The target is an acyl-CoA thioester hydrolase from Eubacteriales.

Target sequence: MQTKTHIDVRYPDCDRMGIVHHAVYPVWYEMARMDFFKELGFSYAEMNSIGVNPAMVDLHLQYKASSTYPQSLYILTRMGEHAPKKLELFYELYDLGGGDPINTARSFHIWTGPDNKSYSLAENLPNIYQKIRQAAE

The starting design is a 75-residue minibinder: PERLRLTELRLFGNGSYPLAFRILETNEELFVRVDPKGEAIAILNGRQYRAEFSADKRSVTVIKPDGSSETFVIQ

In silico complex, binder last:
Amino acid sequence: MQTKTHIDVRYPDCDRMGIVHHAVYPVWYEMARMDFFKELGFSYAEMNSIGVNPAMVDLHLQYKASSTYPQSLYILTRMGEHAPKKLELFYELYDLGGGDPINTARSFHIWTGPDNKSYSLAENLPNIYQKIRQAAE
Amino acid sequence: PERLRLTELRLFGNGSYPLAFRILETNEELFVRVDPKGEAIAILNGRQYRAEFSADKRSVTVIKPDGSSETFVIQ
């Protein structure tokens, strides 16, 4: 499964040089991750309602080109490795016209439950875990 | 001052974050690692130095053992 998230660069996203701040890209990738889980059928709203969270262990970004205002972009998001307690996602950011990626990233997550301890999706939410396995195929 | 282009950022859940910069004038790499307490170490040409970000986070100063320093501006 792969999802596509549209991003329109906003004027406030840019620094005084007219370039999108490097700290904005993690926010765009969070938006893309929310879209991915919505398409999967386990939205952030559902996660919040039951106290389950894909807690970020790390996010690794590679900055290949600049983004400016105005510009329309899209993010392609796909699953990497997965396990009952772990998830990896990959992200690629493109100009709307295509070409080489402007930015790439990967995120690593550990599922946490209502007590903020590690949480097995396979054990506690087997139907959701099956959706993850099917999305990875 | 020499200029930095950010090429790589990693955000760890413990609050540490390493950055990789390219020095535009020399094409050398400058790595900066910020620990969870906010203290910074620079790695330049395989050597470690103390580092400080400016208050506005637009520059990094590398501080050498002899007391000399060099400031780099982040693009």
């Amino acid at each position: 499964m792969q999802t596509k998230t549209h991003i329109d660069v906003r004027y406030p996203d840019c620094d005084r040089m007219g370039i999108v701040h490097h700290a904005v890209y993690p926010v765009w990738y969070e938006m893309a991750r929310m879209d991915f889980f919505k398409e999967l059928g386990f939205s952030y709203a559902e996660m919040n309602s039951i106290g389950v969270n894909p807690a970020m262990v790390d996010l690794h970004l590679q900055y290949k080109a600049s983004s400016t205002y105005p510009q329309s972009l899209y993010i392609l998001t796909r699953m990497g490795e997965h396990a009952p307690k772990k998830l990896e996602l990959f992200y690629e950011l493109y100009d709307l016209g295509g070409g080489d990626p402007i930015n790439t990233a990967r995120s690593f997550h550990i599922w946490t439950g209502p007590d903020n301890k590690s949480y097995s999706l396979a054990e506690n939410l087997p139907n959701i875990y099956q959706k993850i396995r099917q999305a990875a195929e | 001052p020499e200029r930095l282009r950010l090429t790589e950022l990693r955000l760890f859940g413990n609050g540490s974050y390493p950055l990789a910069f390219r020095i535009l004038e020399t094409n050398e790499e400058l790595f900066v690692r910020v620990d969870p307490k906010g203290e910074a170490i620079a790695i330049l040409n395989g050597r470690q130095y103390r580092a400080e970000f400016s208050a506005d986070k637009r520059s990094v100063t590398v501080i050498k053992p002899d007391g000399s320093s060099e400031t780099f501006v982040i693009q």

The site centres on a target strand running from Met56 to Tyr63, with the helical residues His22 and Pro26 alongside. The binder's first strand and the turn of chain just after it pair with this strand through backbone hydrogen bonds. All structures and outcomes here are computed predictions about the interface, not measurements.

## Leu11Arg

Binder Leu11 rests against target Pro26 and Leu59 and shares a backbone hydrogen bond with the latter. In silico, Leu11Arg should lower affinity. The variant has no reliable pose, probably because a charged side chain suits this nonpolar patch poorly.

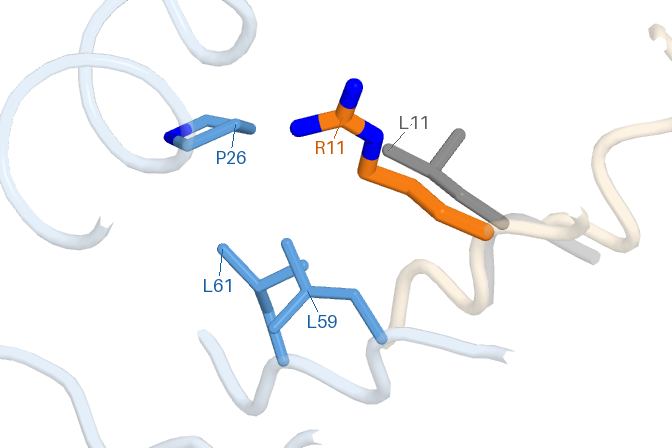
Leu11Arg overlaid on the earlier pose, with the old side chain gray, the new one orange, and target Pro26, Leu59 and Leu61 blue. The close-ups each come from a single predicted structure, whose polar contacts are dashed; some don't hold up in repeat predictions, and the text doesn't count them.

## Leu6Gly and Phe12Ile

Binder Leu6 touches target His22 and Tyr63, while Phe12 lies against target Asp58. Predicted affinity after Leu6Gly and Phe12Ile turns out lower. The binder's placement becomes uncertain. Both swaps remove packing surface, so either could be responsible.

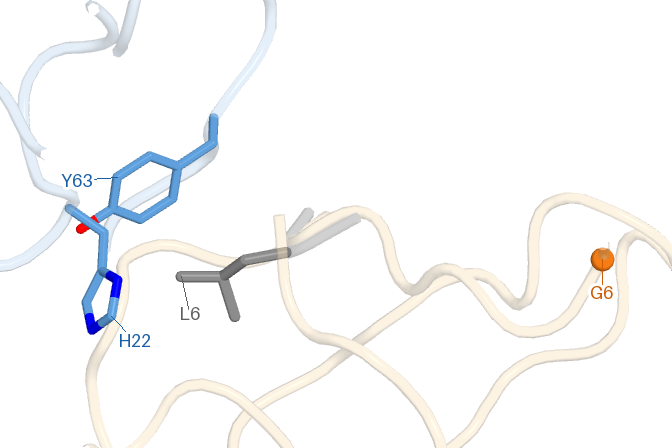
Leu6Gly overlaid on the earlier pose, beside target His22 and Tyr63.

## Glu8Lys and Arg10Val

Binder Glu8 hydrogen-bonds to target His60. Arg10 leans on the same histidine, near the like charge of target Arg106. With Glu8Lys and Arg10Val, modelled binding deteriorates. No dependable pose emerges, and I suspect that disturbing the His60 contacts outweighs any relief from repulsion.

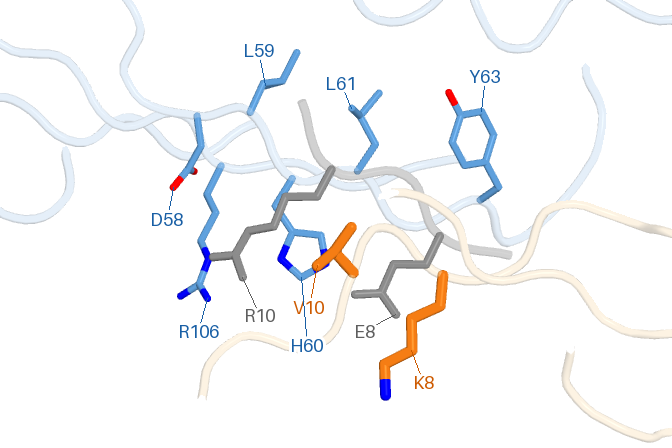
Glu8Lys and Arg10Val on the earlier pose, around target Asp58, His60 and Arg106.

## Leu6Ala

This swap shortens the binder leucine that meets target His22 and Tyr63. By computation, it should weaken binding. The model cannot place the variant with confidence, suggesting that the starting design relies on the leucine's bulk.

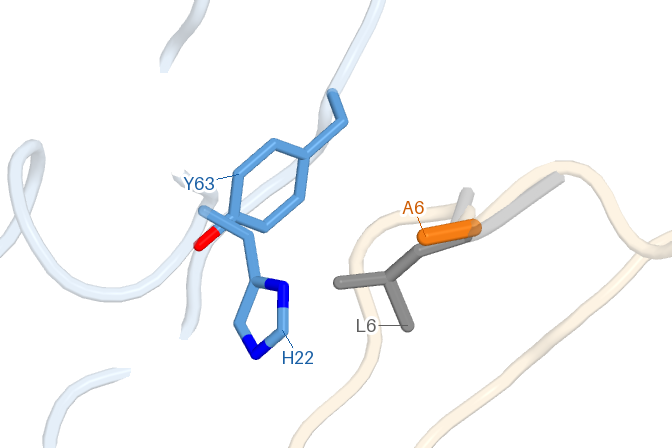
Leu6Ala on the earlier pose, next to target His22 and Tyr63.

## Arg5Leu and Gly13Leu

Binder Arg5 has no consistent partner, while the Gly13 backbone hydrogen-bonds to target Val57. With leucine at both positions, expected affinity comes out lower. The pose is unresolved. Leucine may crowd the strand's end or restrict a backbone that needs glycine, though Arg5Leu could also contribute.

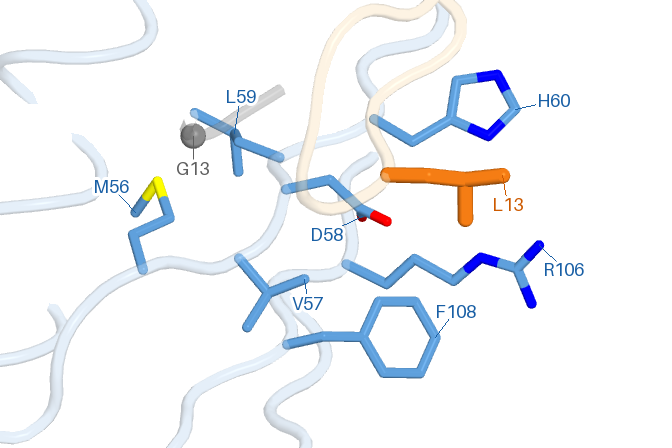
Gly13Leu on the earlier pose, near target Met56, Val57 and Asp58.

## Leu9Tyr and Arg10Met

Binder Leu9 meets target Leu61 through both backbone and side chain, and Arg10 contacts target His60. Relative to the current lead, predicted binding falls with Leu9Tyr and Arg10Met. There is no trustworthy pose to inspect. Tyrosine may be too bulky, but the swaps cannot be separated.

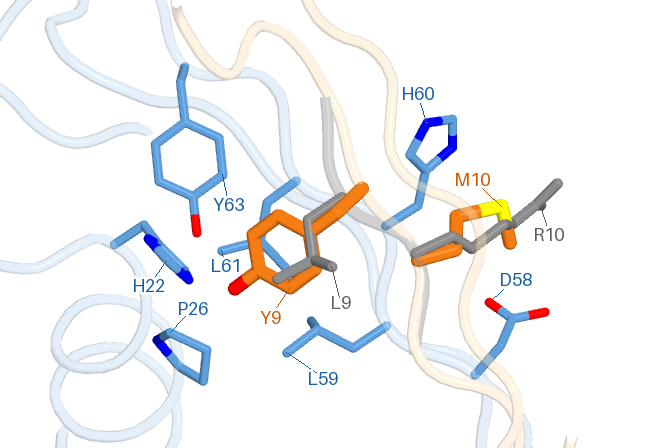
Leu9Tyr and Arg10Met on the earlier pose, among target His22, Pro26, His60 and Leu61.

## Leu11Glu

Here an acid replaces the binder leucine lying against target Pro26 and Leu59. In silico, this should reduce affinity. The binder finds no settled position. Since both charges fare poorly, the likely cost is stripping water from a charged group against a greasy surface.

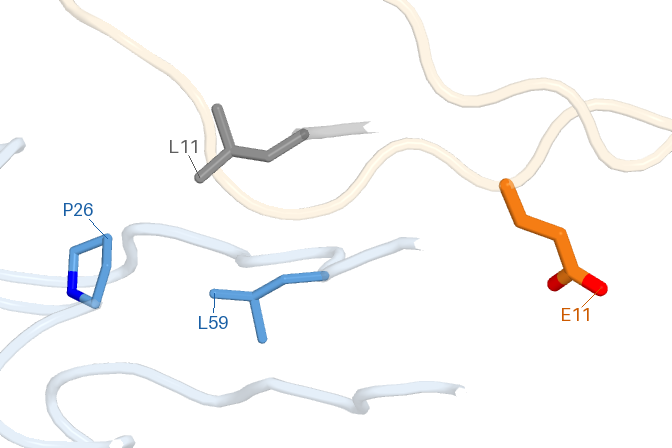
Leu11Glu on the earlier pose, facing target Pro26 and Leu59.

## Phe12Tyr

This swap adds a hydroxyl to the binder ring that sits against target Asp58. Predicted affinity turns out higher, and the variant becomes the current lead. Tyr12 keeps the same contact. A more polar ring may suit its acidic neighbour, but no new hydrogen bond appears to explain the gain.

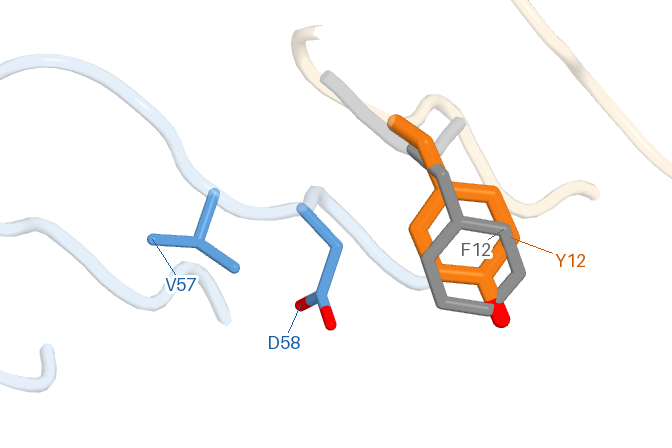
Phe12Tyr beside target Val57 and Asp58.

## Leu11Trp and Gly13Trp

Tryptophans replace binder Leu11, which touches target Pro26 and Leu59, and Gly13, which bonds to the backbone of target Val57. Against the current lead, modelled binding deteriorates sharply. No clear pose remains. Either large ring could plausibly hold the paired strands apart.

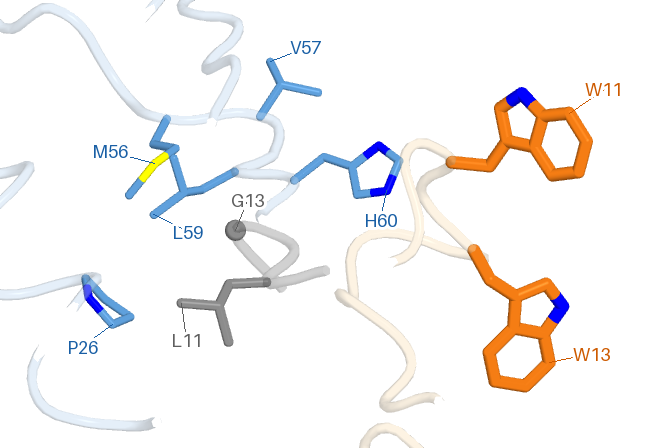
Leu11Trp and Gly13Trp on the earlier pose, near target Pro26, Val57 and Leu59.

## Leu11Glu with Tyr12 in place

Glutamate again replaces the binder leucine facing target Pro26 and Leu59. By computation, it should lower affinity greatly. The pose is again uncertain, so Tyr12 apparently cannot offset a charge on this patch.

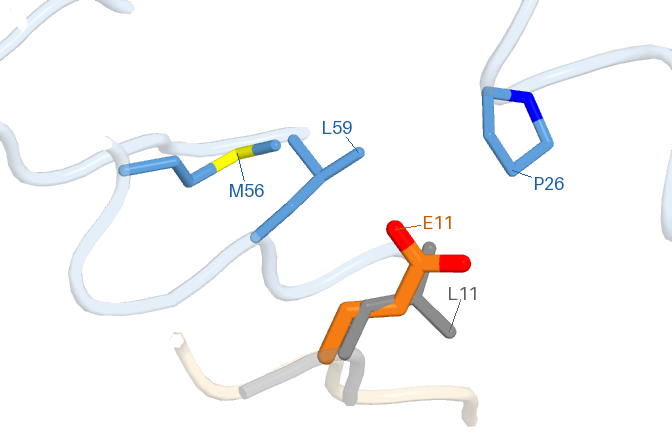
Leu11Glu on the earlier pose, with target Pro26, Met56 and Leu59.

## Leu6Ala with Tyr12 in place

Binder Leu6, in contact with target His22 and Tyr63, is now trimmed in the current lead. Expected affinity comes out far lower. The binder cannot be placed reliably, which again suggests that nothing makes up for the lost packing.

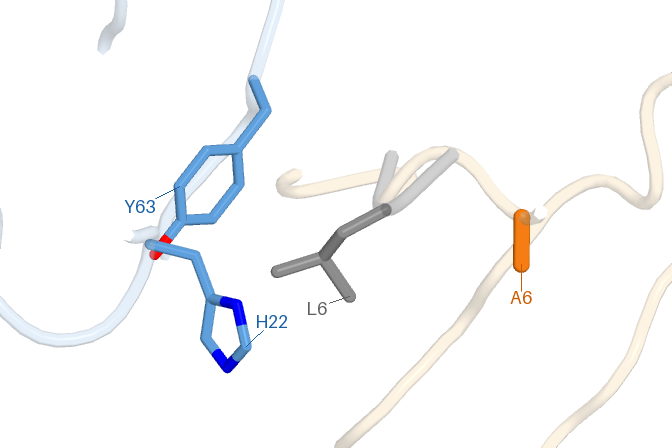
Leu6Ala superposed on the earlier pose, by target His22 and Tyr63.

## Glu8Lys

This swap reverses the charge of the binder residue that hydrogen-bonds to target His60. Predicted binding drops steeply relative to the current lead, with no convincing pose. Lysine cannot accept a hydrogen bond as glutamate can, and it adds positive charge near binder Arg10; both may matter.

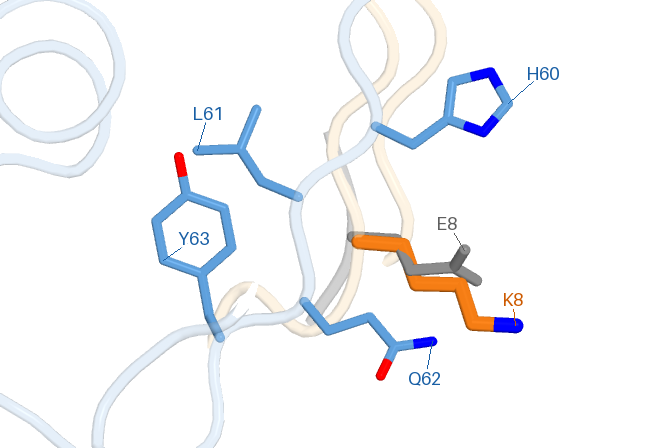
Glu8Lys alongside target His60, Leu61, Gln62 and Tyr63.

## Leu6Ala and Pro18Lys

Leu6Ala, facing target His22 and Tyr63, now comes with Pro18Lys in the binder's second strand, where the proline has no lasting target contact. In silico, the pair should raise affinity greatly. This variant, which keeps Tyr12, becomes the current lead.

Ala6 still reaches His22 and Tyr63, and Lys18 has no steady partner. The new contacts lie elsewhere: binder Leu19 and Phe21 close onto target His22, and binder Gln75 meets target Ile19. Because Leu6Ala alone fares badly, Pro18Lys makes the difference, presumably indirectly. Proline lacks a backbone NH and disrupts strands, so replacing it may let the second strand settle against the target.

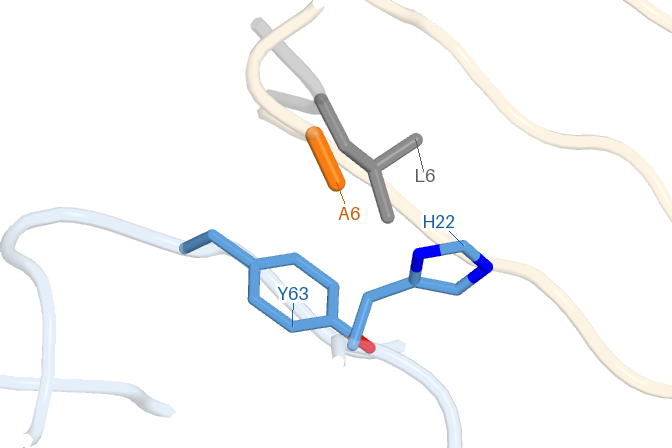
Leu6Ala with target His22 and Tyr63.

## Ala6Leu

Binder Ala6, touching target His22 and Tyr63, reverts to leucine while Lys18 stays. Computed affinity turns out lower. Leucine touches the same residues, but binder Leu19 and Phe21 lose His22, and Glu8 no longer packs against target His60. With Lys18 present, the smaller alanine seems to leave room for the second strand.

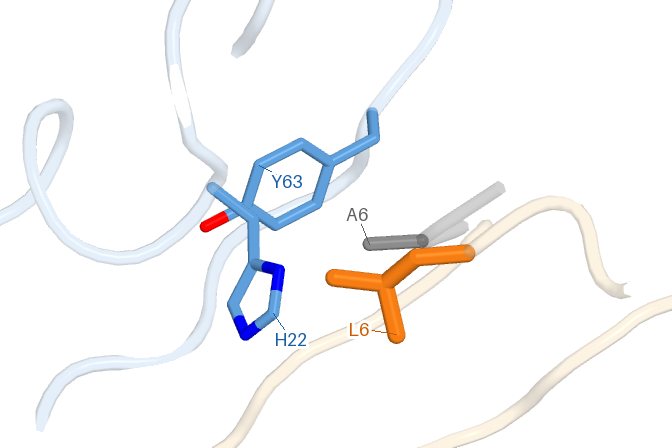
Ala6Leu against target His22 and Tyr63.

## Gln75Lys

The binder's last residue, Gln75, rests on target Ile19. With lysine there, predicted binding stays about the same, and the current lead keeps its glutamine. Lys75 only grazes target Asp15, Met17 and Ile19, so the terminal contact probably contributes little.

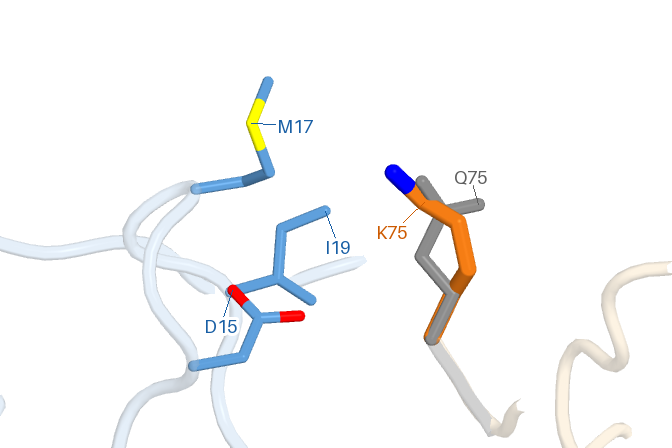
Gln75Lys near target Asp15, Met17 and Ile19.

## Leu9Trp and Gln75Tyr

Binder Leu9 now lies against target Leu61 and Tyr63, and Gln75 against target Ile19. In silico, Leu9Trp with Gln75Tyr should cut affinity severely. Trp9 keeps the backbone bond to Leu61 and touches target His22, Ala23, Pro26 and Tyr63, while binder Leu11 loses Pro26. Tyr75 shifts to target Met17. The tryptophan may be displacing Leu11, although I cannot exclude a cost from Tyr75.

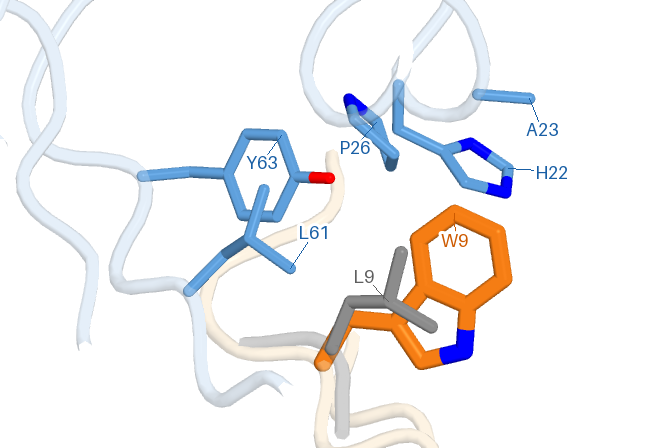
Leu9Trp among target His22, Ala23, Pro26, Leu61 and Tyr63.

## Ala6Leu and Tyr12Phe

These swaps restore the starting residues at binder Ala6, beside target His22 and Tyr63, and Tyr12, beside target Asp58. Modelled affinity comes out lower. Both positions keep their partners, but binder Phe21 leaves His22 and Gln75 leaves target Ile19. Binder Glu8 moves its packing from target His60 to Gln62, and binder Arg58 gains a salt bridge to target Asp15. Leucine may again obstruct the second strand, and the missing hydroxyl may add to the cost.

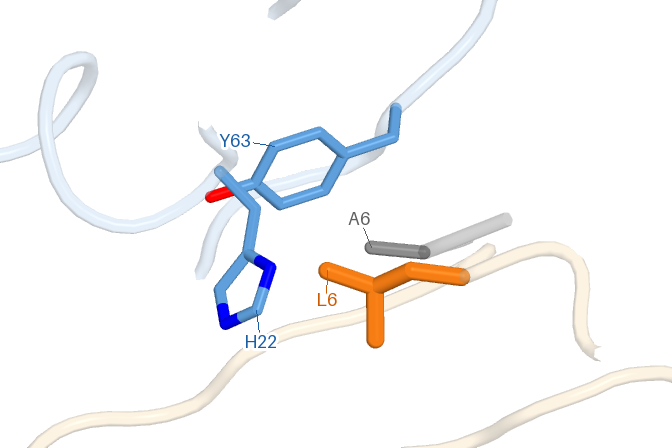
Ala6Leu next to target His22 and Tyr63.

## What the target wants

The best design carries Leu6Ala, Phe12Tyr and Pro18Lys. Its interface is confidently modelled, and it is predicted to bind far better than the start.

Final sequence: PERLRATELRLYGNGSYKLAFRILETNEELFVRVDPKGEAIAILNGRQYRAEFSADKRSVTVIKPDGSSETFVIQ

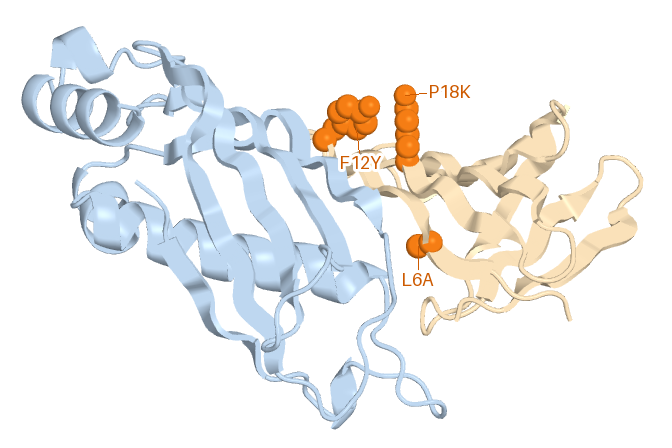
The final complex, with the target pale blue, the binder pale orange, and the changed side chains Ala6, Tyr12 and Lys18 as orange spheres.

The predictions favor a binder whose residues 7, 9, 11 and 13 pair through the backbone with target Tyr63, Leu61, Leu59 and Val57. Along that stretch they favor leucines at 9 and 11 for the nonpolar surface, glutamate at 8 for target His60, and tyrosine over phenylalanine at 12. Binder Arg10, which forms a salt bridge with target Asp58 in the final model, and Gly13 look worth keeping, though neither is changed alone.

They also favor enclosing target His22 with binder Ala6, Leu19, Phe21 and Ile74, while binder Lys57 and Arg58 meet target His21. Alanine at 6 is preferred only once lysine replaces Pro18; otherwise leucine does better there.

The clearest things to avoid are a charge at binder position 11 and lysine at 8. Large aromatics at 9 and 11 and bulk at 13 also look unfavorable, although that evidence comes only from paired swaps.